# Walking the interface between a nanobody and a CENP-V/GFA domain protein

The target is a CENP-V/GFA domain-containing protein from the bacterial phylum Pseudomonadota. The site is a surface of strands with adjoining helices and loops, where hydrophobic side chains lie among charged and polar ones.

Target sequence: MSDIYQGSCLCTAVRYELQTAPKAVSHCHCSQCRKGHGALFATYGSVPRGALRILEGADYLTEYPSSESVLRAFCARCGSSLFWSRSQGEFADWISVALATLDTPFTPQKHKHIHLDSAVHGYPHT

Starting nanobody: QVQLQESGGGLVQAGGSLTLSCAVSGLTISNYNMGWFRQAPGKEREFVAAILENYGTAYYTDSVKGRFTISRDNAKNTVFLQMNSLKPEDTAVYYCAARSRGRAGSLRRPEYLDYWGQGTQVTVSS

Computed backbone of the complex, before any changes:
Amino acid sequence: MSDIYQGSCLCTAVRYELQTAPKAVSHCHCSQCRKGHGALFATYGSVPRGALRILEGADYLTEYPSSESVLRAFCARCGSSLFWSRSQGEFADWISVALATLDTPFTPQKHKHIHLDSAVHGYPHT
Amino acid sequence: QVQLQESGGGLVQAGGSLTLSCAVSGLTISNYNMGWFRQAPGKEREFVAAILENYGTAYYTDSVKGRFTISRDNAKNTVFLQMNSLKPEDTAVYYCAARSRGRAGSLRRPEYLDYWGQGTQVTVSS
């Protein structure tokens, strides 16, 4: 497939490319996603690991192990949250990308809100 | 006990090639970010190359880019540095190093590395 999606962190030091469209798009309201992004929720889409390429700025990627098997990657220069991944288990062959960091337009066919029981109270969403 | 053991150094003429190996025991390299540094006499230890296992990506200092390739064999728990088109200014003691995922900071800076090998001498004659 010739669909290529490019993205970057705020300072543009980290630039990446997805060789396929992200799938399983979700808006996660869990406390780790809220705190990790400084936001009411975080929107992720997933690709096979081989479909992600780091084009520039790999030395700025810093990994934070937010739980036993989960790594969250962010730009050490500007703080932008970029990737979420598991080191083991069923989805270890996939990597999730913070979709707000895409530069290429992307409209998911399906998406859903998850962990709404942890959502910040008083902010409506659709 | 964690041990990183470099080998493969030696004397080589300018334009030649060498492959360095780093055999690792006491940790599993697929759980770490691995790198190579070098130190010429009277100089500070400087970054050469690193590999981010979780993203399948490698990066290099500018002076070796296009000539050196870092790679790994997870089954043998061994990291490699292929050095091609060697120049006299590449003469140094080469060190293998490892950093736990989750450490903040750039892999380019020696103070952010958790484990070090003893080094192997590379001498490039003109």
């Amino acid at each position: 497939m010739s669909d290529i999606y490019q993205g970057s962190c705020l300072c543009t030091a980290v630039r990446y490319e997805l060789q396929t469209a992200p799938k399983a798009v979700s808006h996660c309201h869990c406390s780790q996603c809220r705190k990790g992004h400084g936001a009411l929720f975080a929107t992720y889409g997933s690709v096979p690991r081989g479909a992600l390429r780091i084009l520039e700025g790999a030395d700025y990627l810093t990994e934070y192990p937010s739980s036993e098997s989960v790594l969250r990657a962010f730009c050490a220069r500007c703080g932008s949250s970029l990737f979420w991944s598991r080191s083991q288990g069923e989805f270890a062959d996939w990597i999730s990308v913070a979709l707000a960091t895409l530069d290429t337009p992307f409209t998911p066919q399906k998406h859903k809100h998850i962990h709404l029981d942890s959502a910040v109270h008083g902010y409506p969403h659709t | 006990q964690v041990q990183l053991q470099e080998s493969g150094g030696g004397l080589v003429q300018a334009g030649g090639s060498l492959t360095l190996s780093c055999a690792v025991s006491g940790l599993t390299i697929s759980n770490y970010n691995m790198g190579w540094f070098r130190q010429a006499p009277g100089k500070e230890r400087e970054f050469v190359a690193a590999i981010l296992e979780n993203y399948g990506t490698a990066y290099y200092t500018d002076s070796v880019k296009g000539r050196f390739t870092i790679s790994r064999d997870n089954a043998k728990n061994t990291v490699f540095l292929q050095m091609n088109s060697l120049k006299p200014e590449d003469t140094a003691v080469y060190y293998c190093a490892a950093r736990s995922r989750g450490r903040a900071g750039s892999l380019r800076r020696p103070e952010y590395l958790d484990y070090w090998g003893q080094g192997t001498q590379v001498t490039v004659s003109s």

Residues are numbered sequentially along each chain, rather than by an antibody scheme. All structures and all effects on binding are computed, not measured. Each mutant is made from, and compared with, the best design so far, called the parent sequence.

## CDR3 and the target's acidic residues

The first mutant carries p.Arg101Thr in CDR3, the nanobody's third binding loop, where the arginine rests against target Glu63 and Leu71. The mutation is predicted to weaken binding. No reliable pose emerges, but threonine plausibly lacks the reach and charge to replace arginine beside a glutamate.

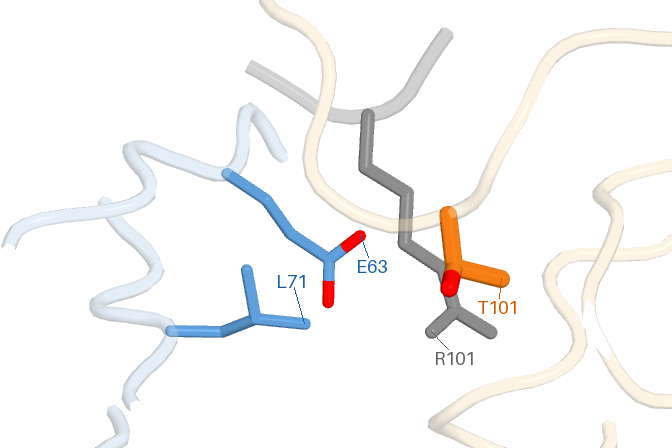
The p.Arg101Thr mutation, with the old side chain in gray, the new one in orange, and target Glu63 and Leu71 in blue. Each close-up shows one of several predicted models, with close polar atoms joined by dashes; the discussion ignores those that don't recur across predictions.

Next, p.Gly102Trp and p.Arg108His change CDR3 together. Gly102 only grazes target Glu63, Tyr64 and Pro65, while Arg108 lies against target Asp59 and forms a salt bridge with it. The pair is predicted to be very harmful, and the mutant cannot be placed with confidence. Crowding by tryptophan or loss of arginine's charge could be responsible.

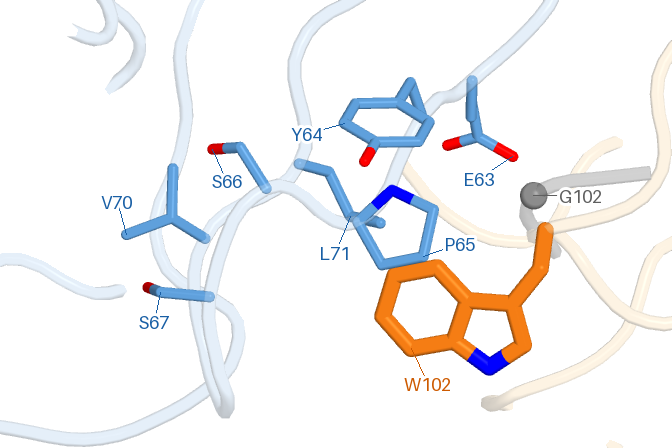
The p.Gly102Trp mutation laid onto the parent's pose, near target Glu63, Tyr64, Pro65 and Leu71.

## CDR2 and neighboring CDR1

In CDR2, p.Asn54Phe comes with p.Gly56Asn. Asn54 hydrogen-bonds to target Arg49 and Ser85, whereas Gly56 has no lasting contact. This mutant is predicted to strengthen binding and becomes the parent sequence.

Phe54 now lies against target Arg49, Ser85 and Ile95, while Asn56 finds no steady partner. Binder Tyr55 gains contact with target Leu52, and binder Arg101 a hydrogen bond to target Ser85. Binder Asn33 loses its hydrogen bond to target Glu63, and binder Leu52 leaves target Leu61. Covering nonpolar surface with a ring may outweigh the lost hydrogen bonds, although neither mutation is tested alone.

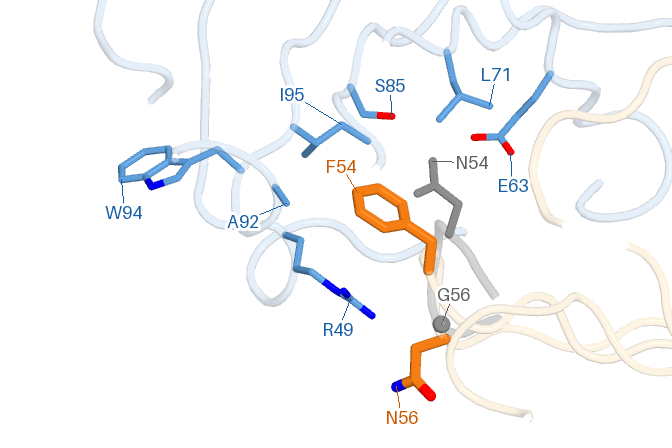
The p.Asn54Phe and p.Gly56Asn mutations, with target residues including Arg49, Ser85 and Ile95.

The mutation p.Thr57Ala shortens a CDR2 side chain that touches target Ile54 and Ala58. It is predicted to be helpful and joins the parent sequence. Ala57 still touches target Ile54, and binder Leu52 regains target Leu61, while binder Arg108 loses its packing against target Asp59 but keeps the salt bridge. A smaller residue may let the loop settle more comfortably.

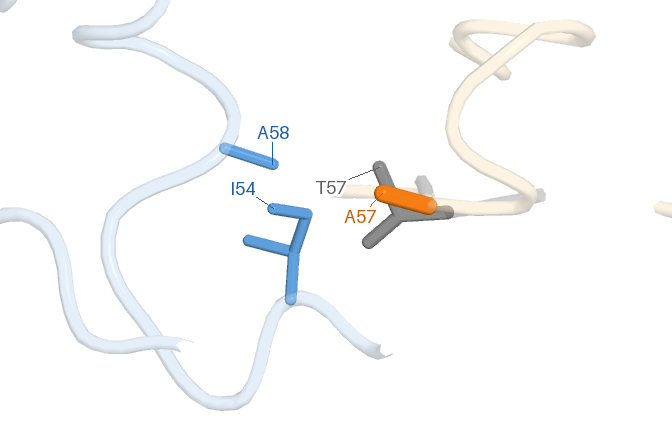
The p.Thr57Ala mutation beside target Ile54 and Ala58.

In CDR1, p.Tyr32Ala removes a ring that makes no persistent contact with the target. It is predicted to weaken binding greatly and is dropped. Alanine has no steady contact either, so the contacts do not explain the result. The tyrosine may support the shape of the binding loops.

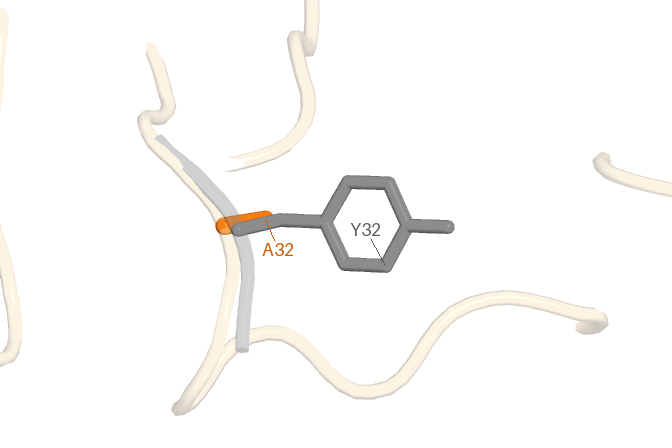
The p.Tyr32Ala mutation, with no target residue close enough to draw.

Back in CDR2, p.Tyr59His replaces a ring lying on target Ala58 and Asp59. The exchange is predicted to be very harmful and yields no trustworthy pose. The smaller, more polar histidine may cover this helical patch less well.

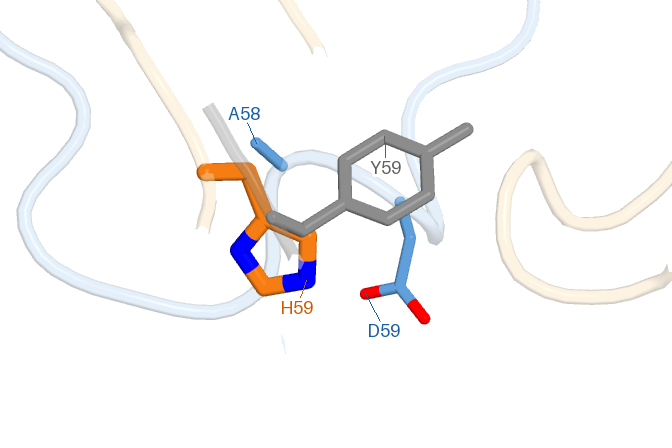
The p.Tyr59His mutation beside target Ala58 and Asp59.

## Around target Glu63 and Leu71

The next mutant combines p.Leu52Ile in CDR2 with p.Arg101Tyr in CDR3. Binder Leu52 touches target Ala58 and Leu61. Arg101 now forms a salt bridge with target Glu63, leans on target Leu71 and hydrogen-bonds to target Ser85. Together the mutations are predicted to weaken binding sharply. There is no dependable pose to inspect, but the lost charge and the altered branching are both possible causes.

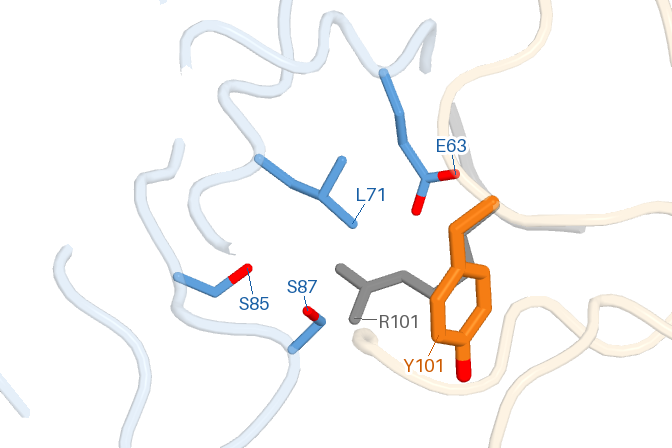
The p.Arg101Tyr mutation among target Glu63, Leu71, Ser85 and Ser87.

On either side of that arginine lie p.Ser100Thr and p.Gly102Val. Ser100 has no steady target partner, and Gly102 brushes target Glu63, Pro65 and Leu71. The pair is predicted to be harmful. Thr100 remains unengaged, and Val102 only skims target Pro65, Leu71 and Ser87. Binder Tyr55 gains target Ile54, while binder Leu52 loses target Leu61. These beta-branched residues may restrict the CDR3 backbone while adding little packing.

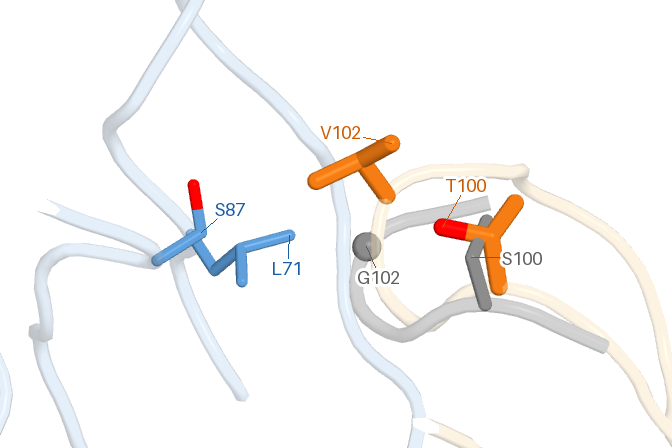
The p.Ser100Thr and p.Gly102Val mutations near target Leu71 and Ser87, with the parent laid onto the new pose.

Another mutant pairs p.Glu53Gln in CDR2 with p.Gly102Ser at the same lightly touching glycine. Glu53 holds target Arg49 through a salt bridge and a backbone hydrogen bond. The combination is predicted to weaken binding. Gln53 hardly meets target Arg49, and Ser102 just grazes target Pro65 and Leu71, though binder Tyr55 gains target Ile54. Losing the charge pair is a likely cost, but the serine may contribute.

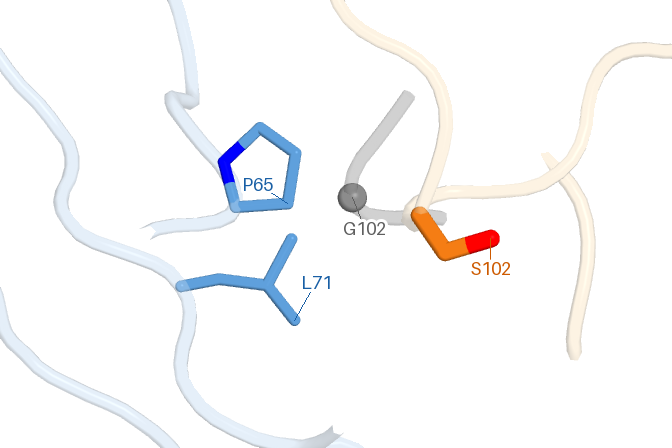
The p.Gly102Ser mutation near target Pro65 and Leu71, with the parent laid onto the new pose.

Now p.Arg101Tyr appears alone, replacing the arginine that engages target Glu63, Leu71 and Ser85. It is predicted to be very harmful. Tyr101 rests on target Leu71 and Ser87, without the salt bridge or hydrogen bond. Binder Phe54 shifts from target Ser85 and Ile95 to Leu71 and Ser87, binder Tyr55 loses target Leu52, and binder Asn33 regains its bond to target Glu63. Taken with the threonine mutant, this suggests that position 101 needs a long, positive side chain.

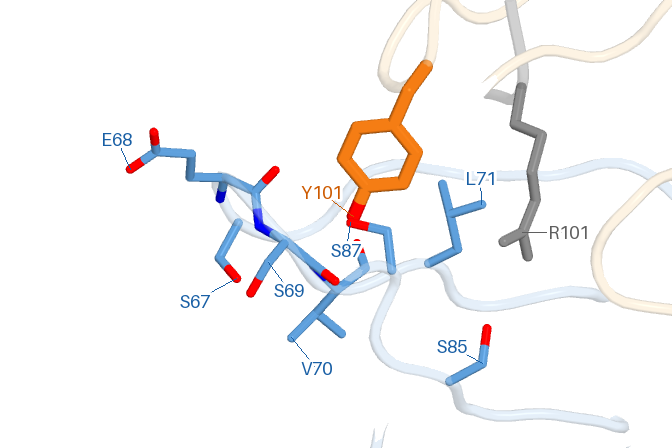
The p.Arg101Tyr mutation, with target residues including Leu71, Ser85 and Ser87.

The same p.Arg101Tyr is then combined with p.Phe54Met, replacing the CDR2 ring on target Arg49, Ser85 and Ile95. This mutant is predicted to weaken binding greatly. Met54 reaches target Arg49, Ser85 and Ser87 but not Ile95, and Tyr101 again meets target Leu71 and Ser87. Binder Asn33 bonds to target Glu63 and binder Tyr55 adds target Ile54 and Ala73, but binder Glu53 loses its salt bridge. The added contacts apparently cannot replace the charge pairs.

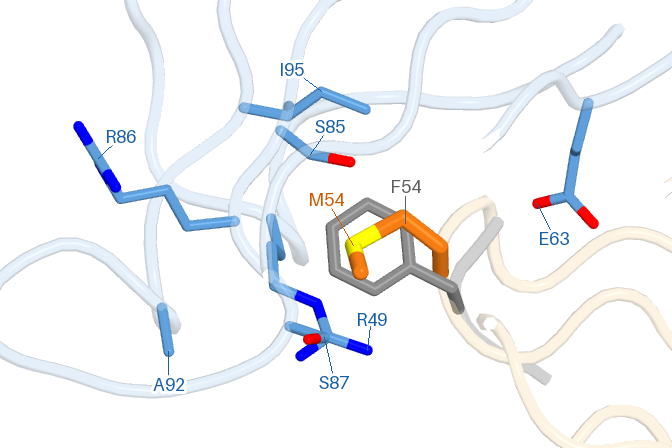
The p.Phe54Met mutation, with target residues including Arg49, Ser85, Ser87 and Ile95.

## CDR2 packing and the edge of CDR3

Within CDR2, p.Glu53Tyr and p.Ala57Phe replace the partners of target Arg49 and Ile54, respectively. They are predicted to be very harmful, and no convincing pose results. Tyrosine removes the negative charge, while phenylalanine may crowd a position where trimming is predicted to help.

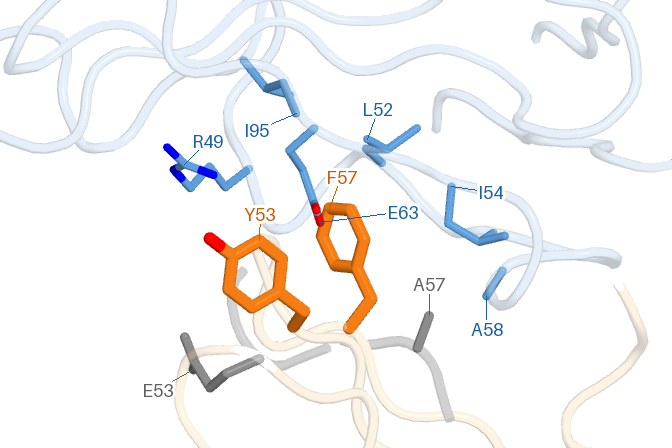
The p.Glu53Tyr and p.Ala57Phe mutations, with target residues including Arg49, Ile54 and Ala58.

With p.Tyr59Arg and p.Gly102Arg, arginines replace the ring on target Ala58 and Asp59 and the glycine brushing target Glu63, Pro65 and Leu71. The pair is predicted to weaken binding substantially. Arg59 touches target Asp59 and hydrogen-bonds to the target backbone at Ala58 and Leu61. Arg102 touches target Pro65 and Glu68 and bonds to the target backbone at Ser67 and Glu68. However, binder Leu52 loses target Ala58 and Leu61, so the new polar contacts may come at the expense of more valuable hydrophobic ones.

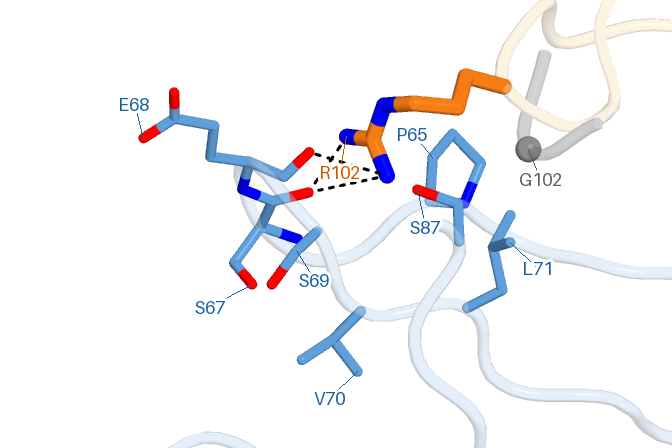
The p.Gly102Arg mutation near target Pro65, Ser67 and Glu68, with the parent laid onto the new pose.

Next, p.Phe54Leu replaces the ring on target Arg49, Ser85 and Ile95, while p.Gly102Ile enlarges the same glycine. This mutant is predicted to be strongly harmful. Leu54 keeps only target Arg49, Ile102 meets target Leu71, and binder Arg101 loses target Glu63, Leu71 and Ser85. Leucine may underfill the ring's space, and isoleucine may displace the neighboring arginine.

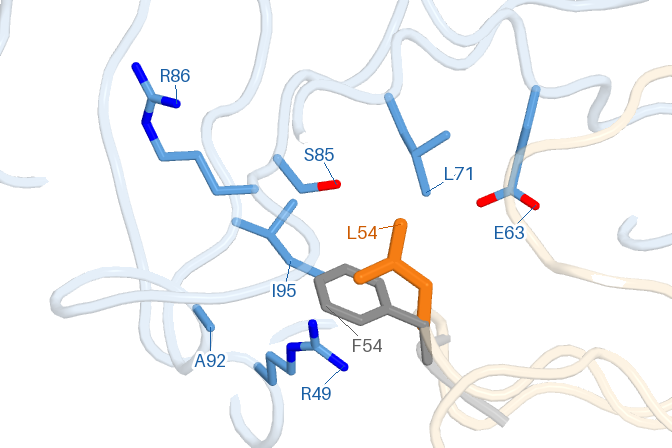
The p.Phe54Leu mutation, with target residues including Arg49, Ser85 and Ile95.

The mutations p.Leu52Ile and p.Gly102Ile alter the leucine on target Ala58 and Leu61 and the glycine skimming target Glu63, Pro65 and Leu71. They are predicted to weaken binding greatly. Ile52 scarcely reaches the leucine's partners, and Ile102 only grazes target Pro65, Leu71 and Ser87, although binder Phe54 gains a backbone hydrogen bond to target Arg49. Branching close to the backbone may fit poorly at either position.

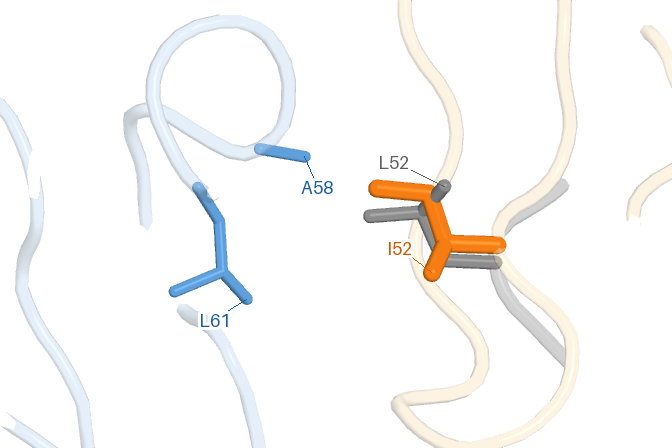
The p.Leu52Ile mutation beside target Ala58 and Leu61.

## The whole interface

The best design carries p.Asn54Phe, p.Gly56Asn and p.Thr57Ala. Together they are predicted to strengthen binding greatly over the starting nanobody, with moderate confidence in the modelled interface.

Final sequence: QVQLQESGGGLVQAGGSLTLSCAVSGLTISNYNMGWFRQAPGKEREFVAAILEFYNAAYYTDSVKGRFTISRDNAKNTVFLQMNSLKPEDTAVYYCAARSRGRAGSLRRPEYLDYWGQGTQVTVSS

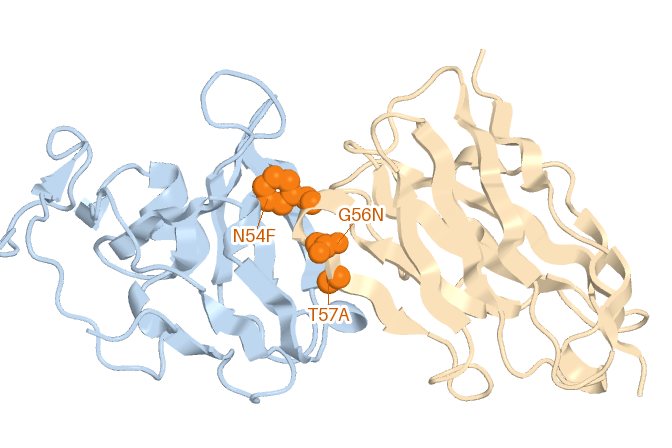
The final complex, with the target in pale blue, the binder in pale orange and the side chains that differ from the start as orange spheres.

The predictions favor a hydrophobic CDR2 surface supported by charge pairs. Binder Phe54 covers target Arg49, Ser85 and Ile95. Binder Tyr55, never mutated, lies among target Leu52, Leu61, Phe83 and Ile95 and hydrogen-bonds to target Glu63. Around these rings, the favored binder residues are leucine at 52, a small side chain at 57 and tyrosine at 59. Binder Glu53, Arg101 and Arg108 complement target Arg49, Glu63 and Asp59, respectively.

Single mutations support keeping binder Tyr32, Ala57, Tyr59 and Arg101, while the preferences at 52, 53, 54, 102 and 108 rest on paired mutations and are less certain. The predictions argue against removing the charge pairs, enlarging binder Ala57 or Gly102, or discarding binder Tyr32 merely because it makes no steady contact with the target.